# Designing a minibinder against an SRPBCC family protein

The target is an SRPBCC family protein from Nocardioides.

Target sequence: MSEGGARWRARGFRTQGRPVVTGHVIHLNTTIDASPETIWGVLTDLPHTAEILSSVKSAELITDGEYDVGTTWREERNFFGHHGEEELHVIESEPPSRTLHETRLRHDRIRTAYLIERTADGTASRLLITATMDVSGRTKSELMRWNVLGRHSFESTRRMLIRDLEDIRIEAEKREGRPQEADKGKHRAS

Starting binder sequence: MDLLQMYKEEYESLSEALEKAFKIFEKNPSEETAELLLEIYKETSKSKKNLFEDFKEEVKKELKK

Modelled complex:
Amino acid sequence: MSEGGARWRARGFRTQGRPVVTGHVIHLNTTIDASPETIWGVLTDLPHTAEILSSVKSAELITDGEYDVGTTWREERNFFGHHGEEELHVIESEPPSRTLHETRLRHDRIRTAYLIERTADGTASRLLITATMDVSGRTKSELMRWNVLGRHSFESTRRMLIRDLEDIRIEAEKREGRPQEADKGKHRAS
Amino acid sequence: MDLLQMYKEEYESLSEALEKAFKIFEKNPSEETAELLLEIYKETSKSKKNLFEDFKEEVKKELKK
């Protein structure tokens, strides 16, 4: 399983000698006072995604069965001017530690990797998000468009993912039985 | 919590993108750069409209508390 990391990495994606990562990679992480299994349960609770993530207006599960590779759902997102609808697919699933989602936007492929690991002292978990955009399929006009809008799109997406990460932390800590009073910072200091 | 600051930053980012499209067209007027300008104008205008509606909704939520 961990040796499969050579074929899949949270960062460092490449397409045929063309760097995908320049200005197209978002790395985020947070410490969550919950077990990896609890965080996994939040991430994979697709029927309740709109209740968990404040950026998601609605979500519809398309496939049947348990969360696994091939699971597909649709999301509508509204976040400070960012409005859109996306269809997402699970392309990797290694419970409770690793999953990879993919969606398409025009000719771009957007992949979001989630990694969950316990902290060194074993008392909490760390959730890492790596979002990448593969632009290898773009036409010349789409490249020109990206040159103008790409920074805005990147910054807007990053702000939305930061909110998603906070929402996941809050829900996971709630399910774990942690205090929820106005985010009083009951996190353990390292 | 800094709703106004978030609104201002997003609005300015959209304005900068539109200004860039204008400058590209001014430097090299062509059907291609005109089409780019039109697309960016439409998209930034839509995004600014969405941004204002989202901001208004968040302010309503704050005032109810």

All structures and effects described here are predictions from a structural model, plausible but untested by experiment.

## Around the target's R145, L149 and H152

T44, in the binder's second helix, only grazes the target's L149. What is the net effect of T44M on binding? A predicted loss. Methionine does pack against L149, but the binder's L3 and D54 lose their packing on the target's F80, and its A17 leaves V148. The longer side chain may unsettle the fit elsewhere.

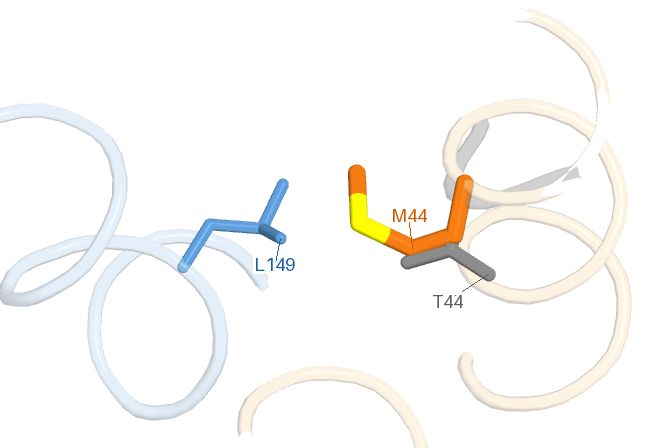
T44M beside the target's L149, with the old side chain in gray, the new one in orange and target residues in blue. Only one of the repeated predictions is pictured each time, with dashes for its possible hydrogen bonds; only those that persist from model to model count as bonds in the text.

On the same helix, E39 has no steady partner, while E43 forms a salt bridge with the target's R145. How do E39D and E43Y together affect the favourability of binding? It is predicted to rise, and this mutant becomes the best design so far. D39 takes over the bridge to R145, and Y43 packs on the target's L149. The pair seems to add nonpolar contact while keeping the charge pairing, though neither mutation is tested alone.

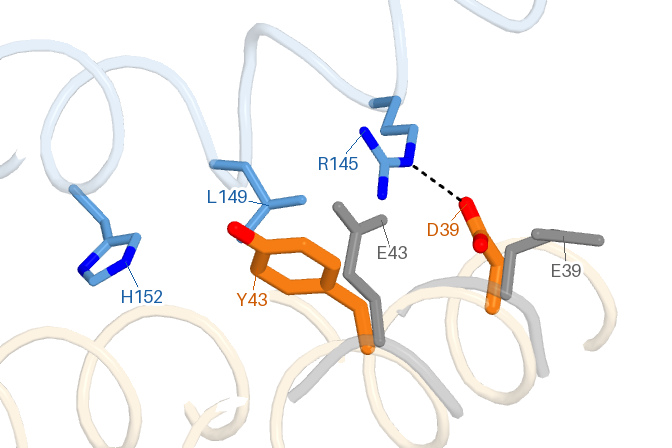
E43Y and E39D with the target's R145, L149 and H152.

A17, in the binder's first helix, brushes the target's V148 and L149. Does the A17L mutant hold on as well as the best design so far? No, it is predicted to hold less well. Leucine packs on the target's L149 and H152, but the binder's S13 stops packing on H152, M6 leaves F79 and E58 leaves F80. In this setting, the extra bulk may cost more than it adds.

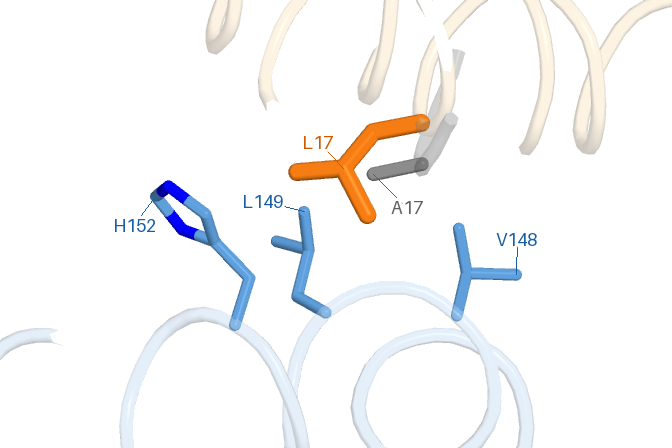
A17L with the target's V148, L149 and H152.

The binder's L14 rests on the target's H152, and D39 pairs with R145. What do L14M and D39K do to binding overall? The model predicts a net loss. M14 still rests on H152, but K39 makes only glancing contact with the target's S141. Trading a salt bridge for a positive charge near arginine is the likelier cause, although the methionine may contribute.

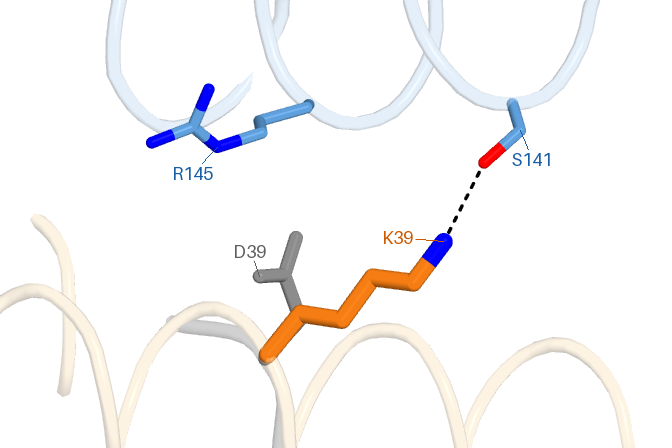
D39K with the target's S141 and R145.

In the first helix, Y7 skims the target's F80, while S13 packs on H152 and hydrogen-bonds to it. Is binding more or less favourable with Y7W and S13A? Less, by prediction. Tryptophan gets no better purchase on F80, and alanine keeps the packing but cannot make the hydrogen bond. The binder's E10 now bonds to the target's H82 and H152, while M6 leaves F79 and E58 leaves F80. The missing serine hydroxyl may matter, but the two effects cannot be separated.

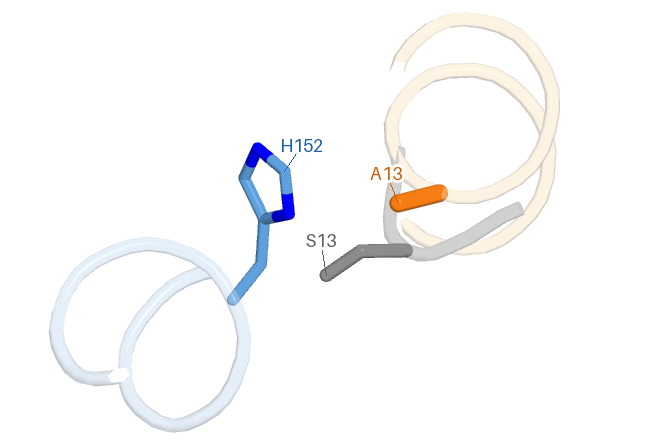
S13A beside the target's H152.

## The binder's tail and the target's arginines

K64, near the binder's C-terminus, has no lasting contact with the target. Does the K64A mutant hold on as well? Yes, about equally in the prediction, and the mutation is not kept. Alanine also finds no partner, so this position probably lies outside the interface. The binder's distant K20 loses its hydrogen bond to the backbone of the target's N147, at no evident cost.

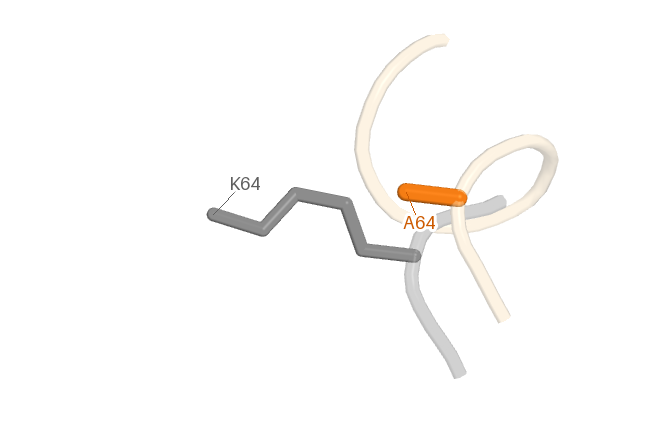
K64A, with no target residue near enough to draw.

The binder's E9 and D39 form salt bridges with the target's R159 and R145, respectively. Its L36 lies against M144, R145 and V148, and its F55 grazes F80. What is the net effect of E9R, L36E, D39Q and F55V? A large predicted loss. The model cannot place this mutant on the target with confidence, so no new contacts can be read. Removing the acidic partners of both arginines and putting a charge on a largely nonpolar patch are all plausible causes.

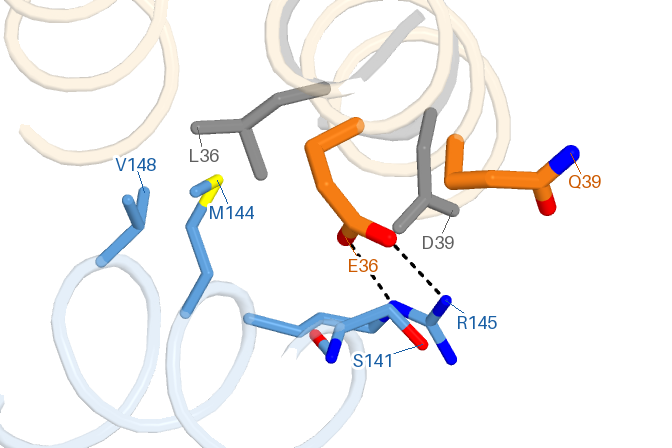
L36E and D39Q with the target's S141, M144, R145 and V148.

## Around the target's F80 and R159

E10, in the binder's first helix, forms a salt bridge with the target's R159. How does E10T change the favourability of binding? The computed favourability goes up, making this the best design so far. Threonine hydrogen-bonds to R159 and packs on the target's F80. The binder's Y7 also settles onto F80, N50 bonds to the backbone of G81 and E16 pairs with R151, although M6 leaves F79 and both L3 and D54 stop packing on F80. With a hydroxyl and a methyl group, threonine probably suits a site between an arginine and an aromatic ring.

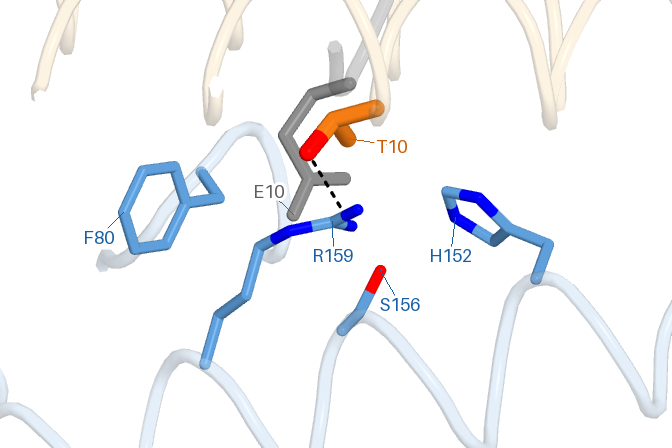
E10T with the target's F80, H152, S156 and R159.

The binder's M1 barely reaches the target's R188, M6 packs on F80 and R159, E16 pairs with R151, and L51 sits against F80 and G81. Does a mutant carrying M1F, M6F, E16T and L51F keep its grip? No, the predicted grip is far weaker. F6 keeps the methionine's partners, but F1, T16 and F51 make no stable contact. The binder's T10 also comes off F80 and its N50 off G81, though L3 returns to F80. One possibility is that a ring at position 51 fits this target loop poorly, but no mutation is isolated.

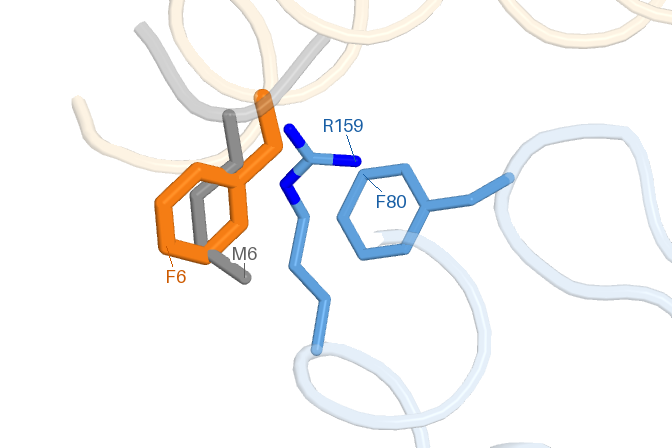
M6F with the target's F80 and R159.

The binder's L3 lightly touches the target's R163, A17 packs on V148, K61 grazes S54, and E62 has no regular partner. What is the net result of L3F, A17L, K61R and E62Q? A predicted gain, and all four pass into the best design so far. F3 spreads over the target's I162, R163 and E166, L17 packs on L149 and H152, and R61 meets S54, despite lying near the similarly charged R163. Q62 remains unengaged. The binder's M6 also reaches I162 and Y43 reaches H152, while E16 loses its bridge to R151.

The new packing by F3 is an appealing explanation, but an unproven one. A17L fared worse on its own earlier, so it may depend on the changed surroundings or simply be outweighed by its companions.

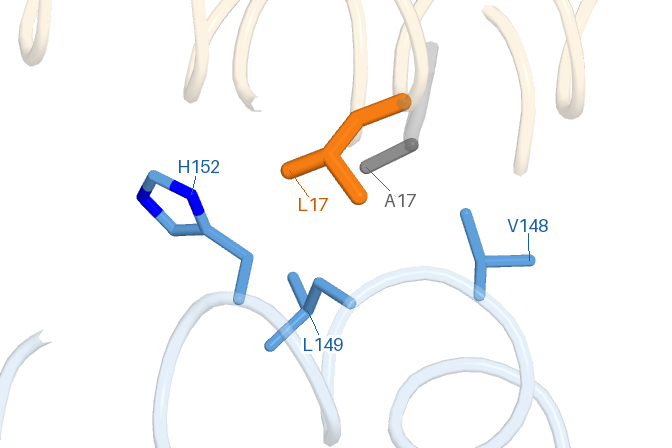
A17L with the target's V148, L149 and H152.

## The flanks and central patches

In the second helix, E32 packs on the target's M144 and T33 brushes it, L36 covers M144, R145 and V148, and R61 touches S54. How favourable is binding after E32L, T33A, L36I and R61E? Far less so, the model predicts, and it finds no reliable bound arrangement. Isoleucine branches closer to the backbone than leucine and may fit this patch poorly, but any of the four mutations could be responsible.

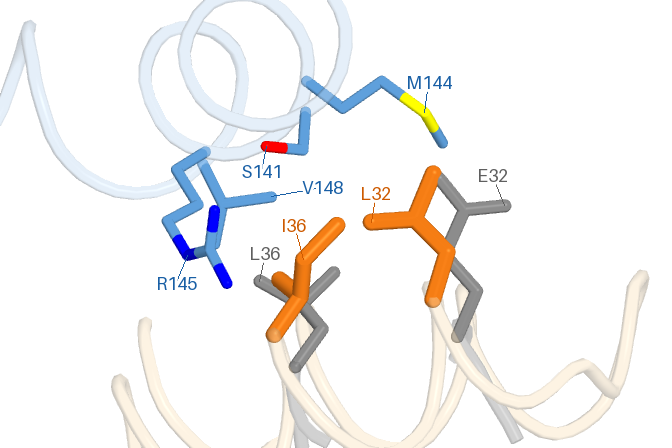
L36I and E32L with the target's S141, M144, R145 and V148.

K23, in the binder's first helix, makes no persistent contact with the target. Does the K23E mutant hold on equally well? Yes, predicted binding is about the same, and the lysine stays. Glutamate likewise touches nothing steadily, which probably explains why reversing the charge matters so little.

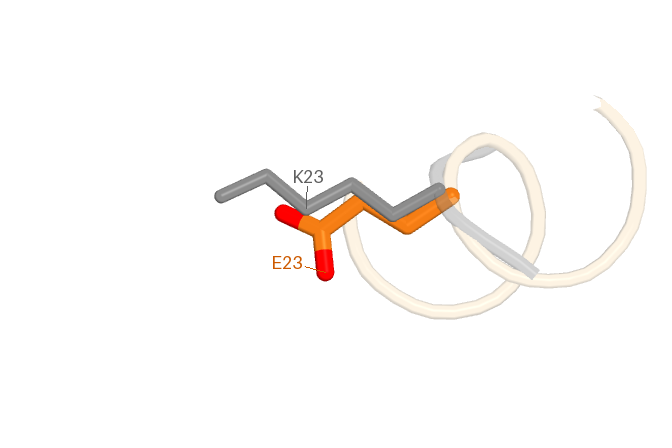
K23E, with no target residue within drawing range.

The binder's Y7 packs against the target's F80. What is the net effect of Y7V? A large loss in predicted binding. Valine still contacts F80, but the binder's F3 shifts onto F80 and away from I162 and R163, and M6 loses I162. The tyrosine ring may hold this end of the helix in place, with F3 moving to fill the gap when it is gone. Size alone may not suffice, since the earlier tryptophan mutant, which also carried S13A, brought no gain.

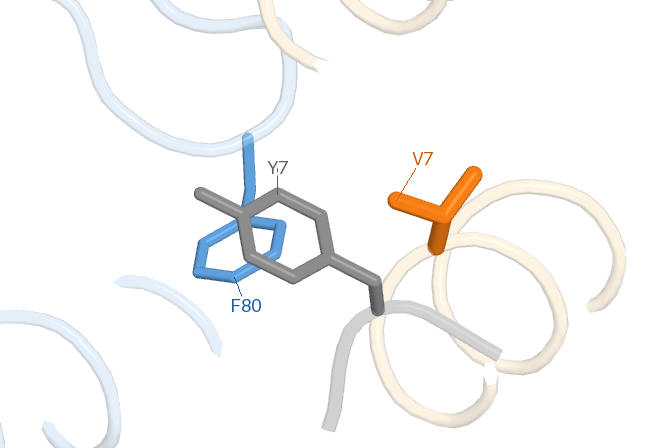
Y7V beside the target's F80.

The binder's T10 touches the target's F80 and bonds to R159, E32 rests on M144, R61 meets S54, and the terminal K65 has no fixed partner. What happens to the favourability of binding with T10F, E32I, R61H and K65E? It drops sharply in the prediction, leaving no trustworthy model of the complex. Phenylalanine cannot make threonine's hydrogen bond and may crowd the site, though the other mutations could share the blame.

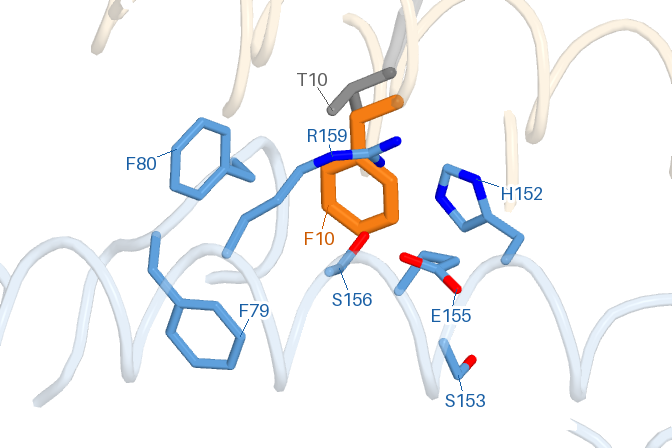
T10F, overlaid on the earlier design's pose, with target residues including F80, H152, S156 and R159.

The binder's M6 lies across the target's F80, R159 and I162, and L36 across M144, R145 and V148. Its S47 skims G81, and K65 is unengaged. Does the M6E, L36V, S47K and K65Q mutant hold on as well? No, it is expected to hold far less well, and its position on the target is uncertain. Making position 6 charged and shortening position 36 could weaken nonpolar packing, while lysine may crowd the G81 loop. These possibilities are not tested separately.

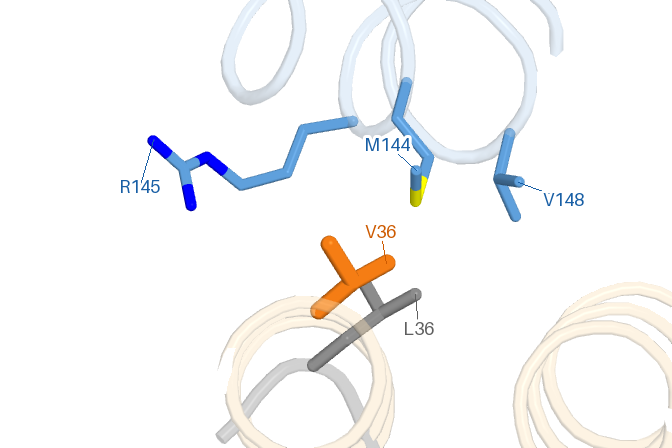
L36V with the target's M144, R145 and V148.

## What the target wants from a binder

The best design overall carries L3F, E10T, A17L, E39D, E43Y, K61R and E62Q. It is predicted to bind far better than the starting design, with a confidently modelled interface.

Final binder sequence: MDFLQMYKETYESLSELLEKAFKIFEKNPSEETAELLLDIYKYTSKSKKNLFEDFKEEVKRQLKK

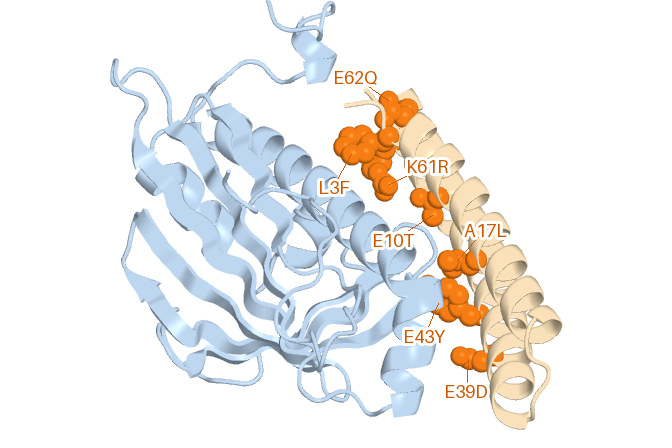
The final complex, with the target in pale blue, the binder in pale orange and side chains that differ from the start as orange spheres.

Around the target's F80, the predictions favor tyrosine at binder position 7 and the small, partly polar threonine at 10, the two choices best supported by single mutations. Methionine at 6 and leucine at 51 complete this patch, while phenylalanine at 3 extends the packing to I162 and R163. The binder's N50 and D54 hydrogen-bond to the backbone of the target's F80 and G81 loop.

Along the target's surface from M144 to H152, the favored design offers leucines at 14, 17 and 36, isoleucine at 40, tyrosine at 43 and a hydrogen-bonding serine at 13. Acidic binder residues meet the target's arginines: D39 with R145, E9 with R159 and E58 with R163.

The predictions disfavor valine at binder position 7, methionine at 44, and leucine at 17 as a lone change. Every mutant that replaces L36 or D39 also fares worse, though each carries other mutations. Positions 23 and 64 appear tolerant and offer little to gain.